User: The target is a BLUF domain-containing protein from Betaproteobacteria.

Target sequence: MLTRLIYASETTQALTPAAVQHIVDRARANNTRLHLSGLLLFDSHSFLQVLEGHRAPLSELFGRIAADPRHRRIELLEVTPVDERRFAHWSMGFAAADAAHGELFLRFGGTPQFNPYAMSAAGALGLLERLGAAQSALPAARGRAARA

Starting minibinder: SHRLAREARRLFRRDEDLFQREFFAFQMTPEGRRAYARFLRDVERAGRRGGSPEELERFALDFLEALARHYRRRRR

Structure prediction before any mutation:
Amino acid sequence: MLTRLIYASETTQALTPAAVQHIVDRARANNTRLHLSGLLLFDSHSFLQVLEGHRAPLSELFGRIAADPRHRRIELLEVTPVDERRFAHWSMGFAAADAAHGELFLRFGGTPQFNPYAMSAAGALGLLERLGAAQSALPAARGRAARA
Amino acid sequence: SHRLAREARRLFRRDEDLFQREFFAFQMTPEGRRAYARFLRDVERAGRRGGSPEELERFALDFLEALARHYRRRRR
């Protein structure tokens, strides 16, 4: 059964850019092997991540995520069966959540500050979809951006 | 005006892992954060007013030009 999972978390300590890059690279490799896809959003303190794939490997992966000491305060915003993937562009895409994105945060989260803990599942999904679509247009991934 | 962007896009189409790594690295710089914030703002504003595909492509190429310059500097 194809499943979507959205969660928020916060770092237990400051992460260097290199450490974050390593996390994303490892996630991309593992997701490729497990046929998972998703997008990770990070603002230096808080993570917001969507993952899609078969329920069994997704559940197993989430168990490892929850046990990872590099973050804490893990909250599930959504776990739901889906009929098709919405985040299939990447095994794991990444976007920086920055205060300059305040219009998107306000639109989907109700305030211009990024606070995934205050977002509804629908708001988080909307934010992630907009960031995923914009990012996919850049390298001419799936969709129309390849030949604009 | 967008020569570097178009060259970089051809490379990124063939190597999505390279795109993700270079996009991430750029996002970690003040220049990259500003460039991406501008891109998203422009896309959002255009979307609200029914922006054309040509306009959205120009925004993407503007960002990719900045990313391509950053990529070239890293390779030196």

Nothing here was measured; all structures and effects come from a prediction model.

The first round is Arg9→His + Glu44→Lys. Binder Arg9 hydrogen-bonds to the backbone of target Ala137 and Leu138, while Glu44 forms salt bridges with target Arg107 and Arg130. Is predicted binding worse or better?

Reply: Far worse, with no reliable placement of the binder. Histidine may lack arginine's reach, and lysine may be repelled by the target's arginines, but the two effects can't be separated.

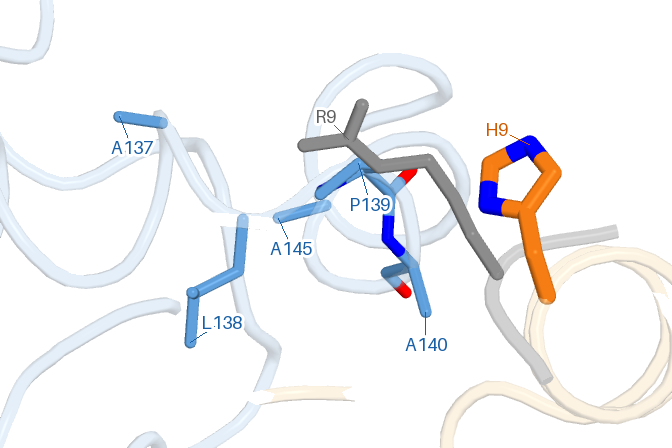
Arg9→His near target Ala137 to Ala140, with the old side chain gray, the new one orange and target residues blue. Dashes in these pictures mark polar contacts in a single prediction; the discussion ignores those that don't recur across predictions.

User: If Glu44→Tyr alone replaced that arginine-paired acid, would the modelled complex be more or less stable?

Reply: Less stable. Tyrosine lies against target Glu103, Leu104 and Arg107, which probably doesn't repay the lost charge pairing. The starting design remains the current lead.

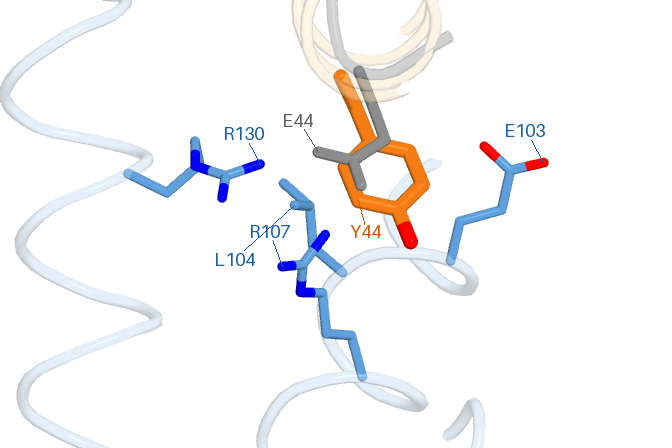
Glu44→Tyr among target Glu103, Leu104, Arg107 and Arg130.

User: With Arg9→Gln, at the residue bonded to the target's backbone, is the binder predicted to hold on any differently?

Reply: Yes, it loses much of its hold. Glutamine touches target Pro139 but makes neither backbone hydrogen bond, apparently leaving this loop poorly anchored.

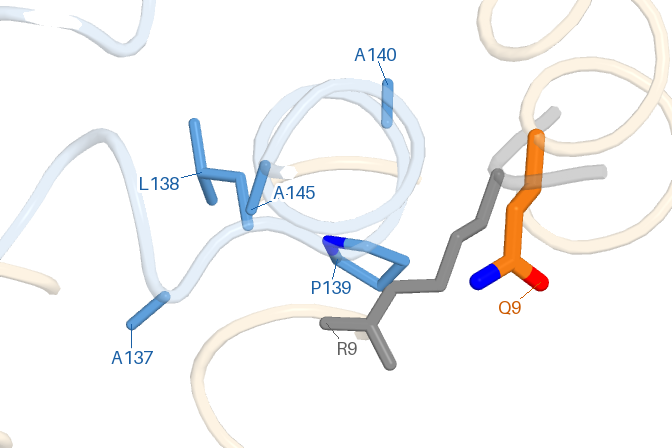
Arg9→Gln beside target Ala137, Leu138 and Pro139.

User: Binder Phe23 rests against target Gln135 and Leu138. Is predicted binding worse or better with Phe23→Gly?

Reply: Much worse, and no credible complex emerges. Glycine removes the ring covering Leu138 and may also loosen the binder's second helix.

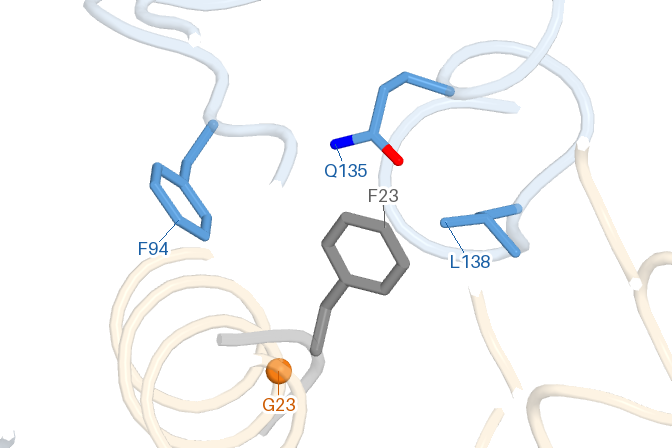
Phe23→Gly near target Phe94, Gln135 and Leu138.

User: Next is Gln20→Thr + Glu44→Arg. Binder Gln20 contacts target Arg28 and Trp90 and hydrogen-bonds to Gln135 and the Phe94 backbone; Glu44 pairs with the two arginines. Would the modelled complex be more or less stable?

Reply: Far less stable, and the binder repositions. Thr20 hydrogen-bonds to target Arg28, Arg44 pairs with target Glu103, and the binder's contacts with Trp90 are lost. Either replacement could be responsible.

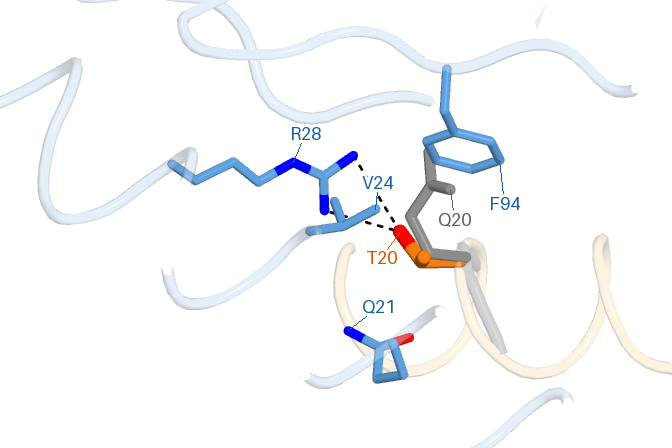
Gln20→Thr near target Gln21, Val24, Arg28 and Phe94, with the old binder overlaid on the new pose.

User: Binder Arg13 leans on target Pro139, and Ala60 grazes target Ala137 and Leu138. Does Arg13→Val + Ala60→Trp change the predicted hold?

Reply: Yes, it weakens sharply, leaving no dependable pose. Valine may be too short, or tryptophan too bulky.

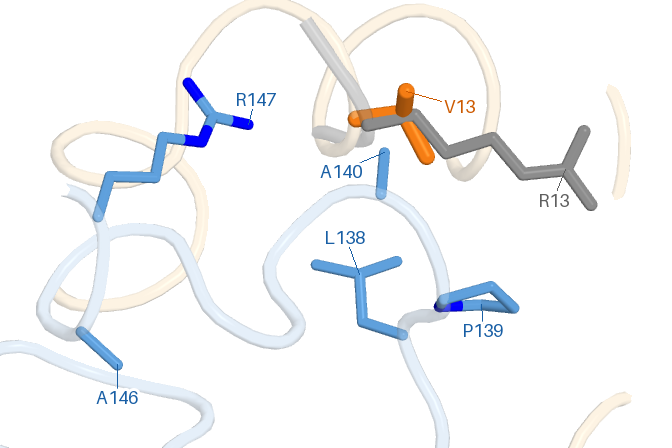
Arg13→Val near target Leu138, Pro139 and Ala140.

User: Binder Glu16 touches target Trp90. Is computed binding worse or better with Glu16→Tyr?

Reply: Worse. Tyrosine still meets Trp90, but binder Gln20 loses its bond to target Gln135, and binder Phe24 leaves target Pro17. Other contacts form, so the cause is unclear.

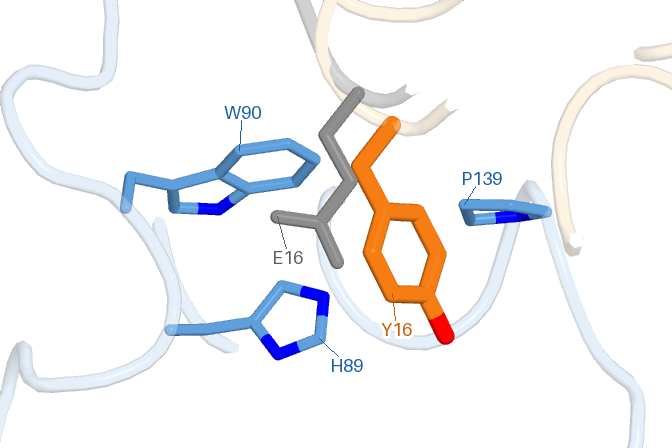
Glu16→Tyr beside target His89, Trp90 and Pro139.

User: Binder Phe19 nestles among target Trp90, Leu138 and Pro139, and Arg48 pairs with target Glu103. Would Phe19→Tyr + Arg48→Gln make the predicted complex more or less stable?

Reply: Much less stable. Tyr19 keeps only Trp90, and Gln48 finds no lasting partner. A hydroxyl may fit poorly in that nonpolar niche, though the salt bridge disappears too.

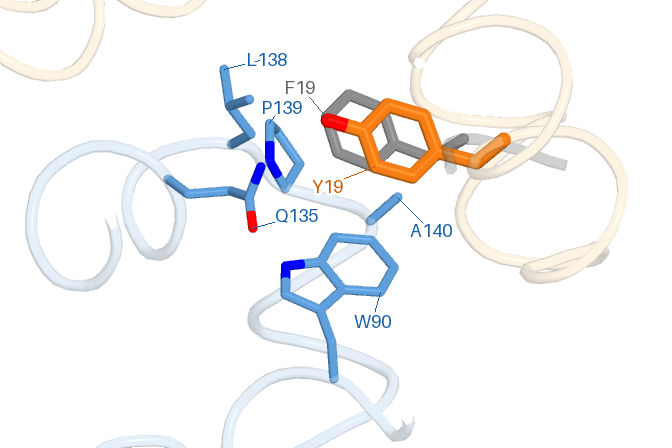
Phe19→Tyr among target Trp90, Leu138 and Pro139.

User: Binder Asp17 pairs with target Arg28, and Phe39 covers target Ala134 and Leu138. With Asp17→Val + Phe39→Lys, does the modelled grip differ?

Reply: Yes, it is far weaker. Val17 makes no steady contact, while Lys39 touches Leu138 and hydrogen-bonds to the Ala134 backbone. Losing the salt bridge, putting a charge on a greasy patch, or both could explain it.

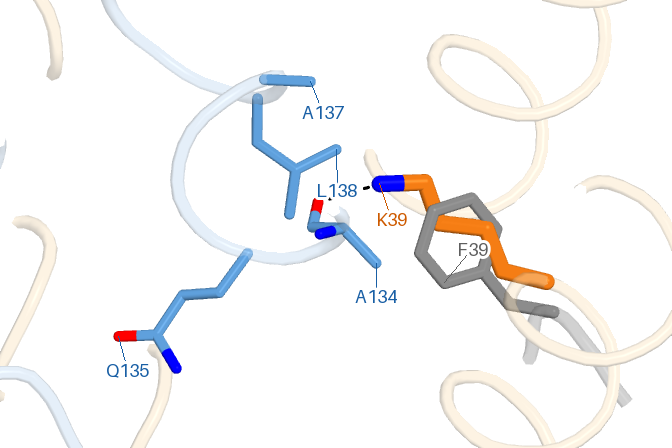
Phe39→Lys beside target Ala134 and Leu138.

User: Is predicted binding worse or better with Arg9→Glu, again at the residue bonded to target Ala137 and Leu138?

Reply: Far worse. Glutamate retains only the contact with target Pro139. Its carboxylate can't donate hydrogen bonds to backbone carbonyls, which probably matters here.

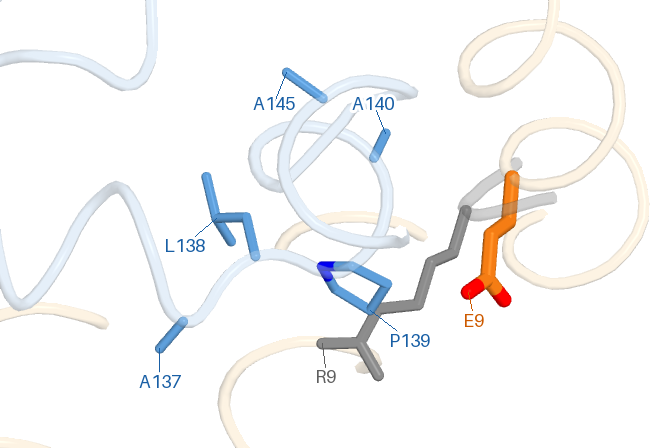
Arg9→Glu near target Ala137, Leu138 and Pro139.

User: If Gln20→Trp replaced the glutamine bonded to target Phe94 and Gln135, would the computed complex be more or less stable?

Reply: Less stable. The ring sits against target Arg28, Trp90 and Gly93, but both hydrogen bonds vanish. Bulk seems a poor substitute for them.

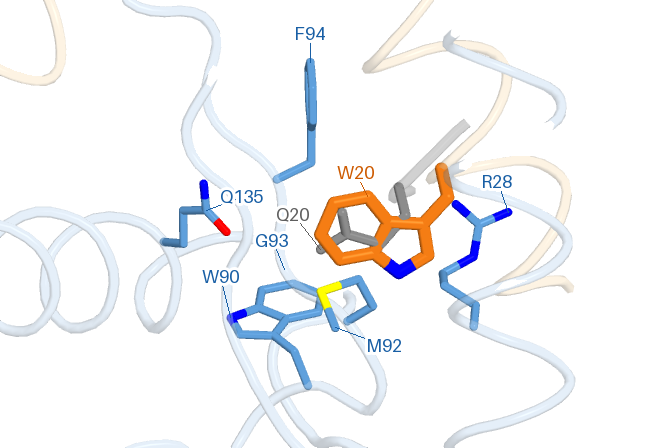
Gln20→Trp among target Arg28, Trp90, Gly93, Phe94 and Gln135.

User: Arg9→Gln + Ala60→Lys changes the backbone-bonded arginine and the alanine skimming target Ala137 and Leu138. Is the predicted hold any different?

Reply: Not really, so the current lead stays. Gln9 hydrogen-bonds to the backbone of target Ala140, and Lys60 to that of Ala137. Since Arg9→Gln alone fares far worse, lysine evidently compensates, perhaps by restoring the Ala137 anchor from the binder's fourth helix.

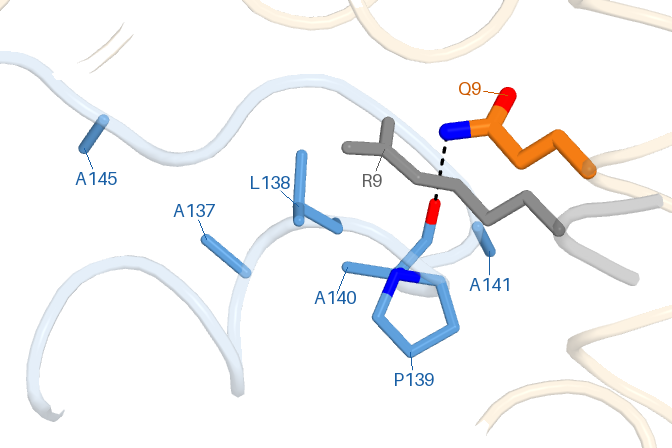
Arg9→Gln beside target Ala137 to Ala141.

User: Binder Tyr36 only brushes target His101, Leu131, Gln135 and Leu138. Is modelled binding worse or better with Tyr36→Phe?

Reply: Better, and this becomes the current lead. Phenylalanine settles against target His101, Ala134 and Leu138, and binder Ala37 and Arg41 now reach target Ala100. Dropping the hydroxyl probably lets the ring seat more snugly. Binder Arg48 loses its salt bridge to target Glu103, suggesting that pair is dispensable.

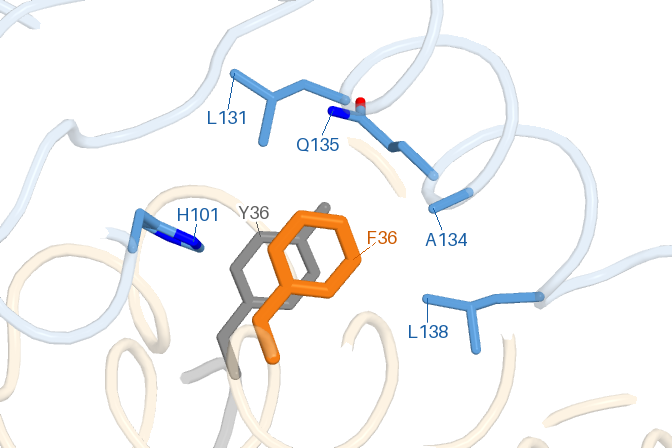
Tyr36→Phe among target His101, Ala134 and Leu138.

User: In that design, binder Glu16 contacts target Trp90, and Ala60 hardly reaches target Leu138. Would Glu16→Arg + Ala60→Lys make the predicted complex more or less stable?

Reply: More stable, so both join Phe36 in the current lead. Arg16 merely grazes target Pro139, while Lys60 again hydrogen-bonds to the target's Ala137 backbone. Its earlier showing makes lysine the likelier contributor, but this round doesn't isolate it.

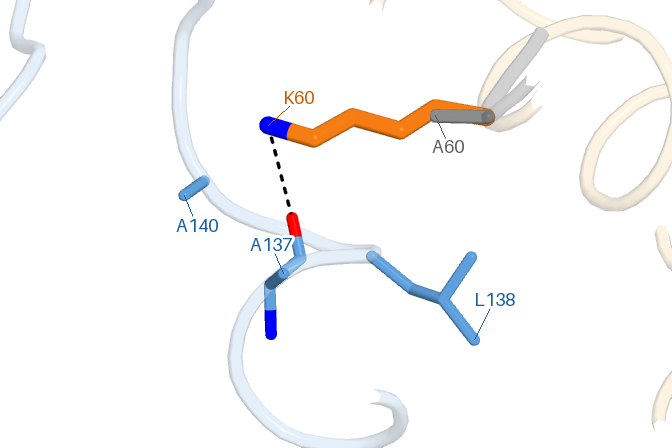
Ala60→Lys beside target Ala137, Leu138 and Ala140.

User: Binder Phe12 skims target Pro139, and Arg13 now lies along target Pro139 and Ala141. Does Phe12→Glu + Arg13→Phe alter the computed hold?

Reply: Yes, it weakens. Glu12 contacts Pro139, but Phe13 scarcely reaches Ala141, and binder Arg9 slips off Pro139. A flexible arginine may follow this loop better than a ring, though either replacement could be at fault.

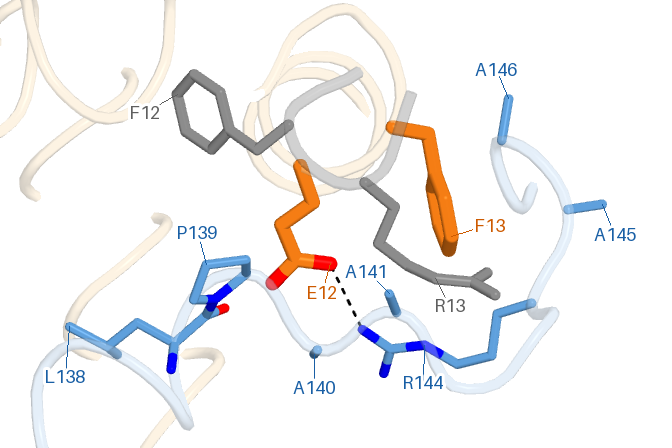
Phe12→Glu + Arg13→Phe near target Pro139, Ala140 and Ala141.

User: Binder Gln20 now bonds to the backbone of target Met92, and Phe36 contacts target His101, Ala134, Gln135 and Leu138. Is predicted binding worse or better with Gln20→Met + Phe36→Gln?

Reply: Far worse, with no trustworthy docking. Methionine can't donate that hydrogen bond, and glutamine puts a polar group where a nonpolar ring fits. Both may contribute.

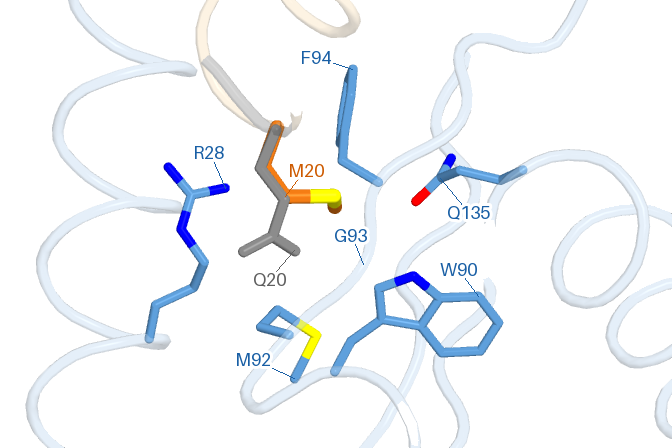
Gln20→Met near target Arg28, Trp90 and Met92.

User: Binder Phe19 sits among target Trp90, Gln135, Leu138 and Pro139. With Phe19→Val, would the modelled complex be more or less stable?

Reply: Much less stable. Valine makes no persistent target contact, and binder Arg13 also leaves the target's loop. Being nonpolar seems insufficient without the ring's size and reach.

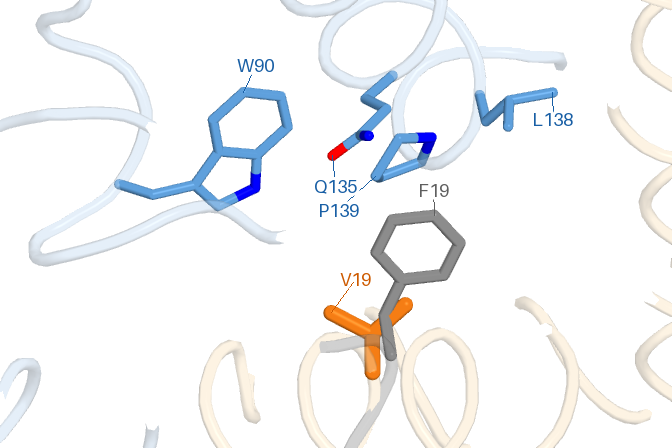
Phe19→Val near target Trp90, Gln135, Leu138 and Pro139.

User: Binder Gln20 touches target Arg28, Trp90 and Met92, while Phe24 covers target Val20, Gln21, Val24 and Phe94. Does Gln20→Pro + Phe24→Ala change the predicted grip?

Reply: Yes, it loosens greatly. The binder moves, and neither new residue stays in contact. Proline probably distorts the second helix, while alanine leaves a hydrophobic patch uncovered; their shares are unknown.

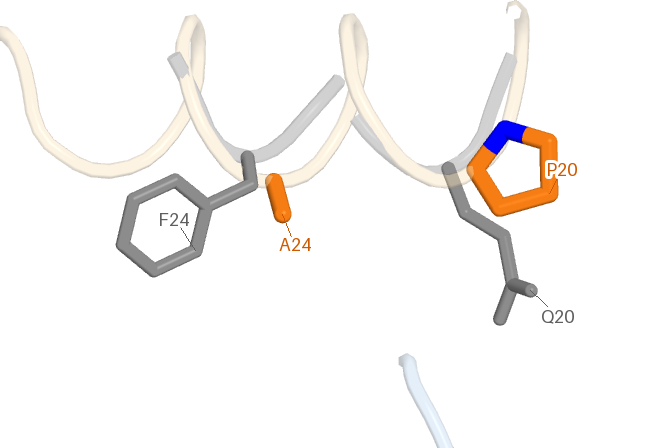
Gln20→Pro + Phe24→Ala, with the old binder overlaid on the new pose and no target residue near enough to draw.

User: Which design comes out best, and what does this target want?

Reply: The best carries Glu16→Arg + Tyr36→Phe + Ala60→Lys, with a confidently modelled interface and far better predicted binding than the start.

Its sequence: SHRLAREARRLFRRDRDLFQREFFAFQMTPEGRRAFARFLRDVERAGRRGGSPEELERFKLDFLEALARHYRRRRR

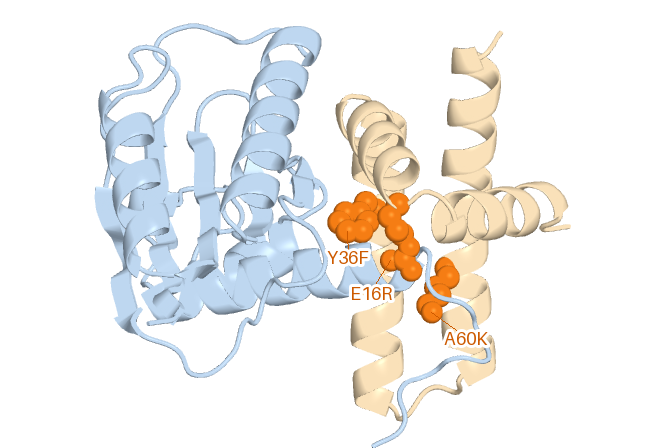
The whole final complex, with the target pale blue, the binder pale orange and side chains that differ from the start as orange spheres.

The predictions favor a nonpolar core around target Leu138, formed by binder Phe19, Phe23, Phe36 and Phe39. Single replacements support large side chains at 19 and 23, and phenylalanine over tyrosine at 36. Binder Phe63 and Leu64 add to that core, and Phe24 and Met28 cover target Phe94, though none of these is tested alone.

Around the core, they favor long hydrogen-bond donors at binder positions 9 and 60, near the target's Ala137 to Ala140 backbone, with Arg13 alongside. They also favor glutamine at binder position 20, bonding to the target backbone, and glutamate at 44, facing target Arg107 and Arg130.

They disfavor shrinking the core rings, an acid at 9, tyrosine at 16 or 44, and tryptophan at 20. Polar groups in the core and a positive charge at 44 also look unfavorable, although that evidence comes mostly from paired replacements.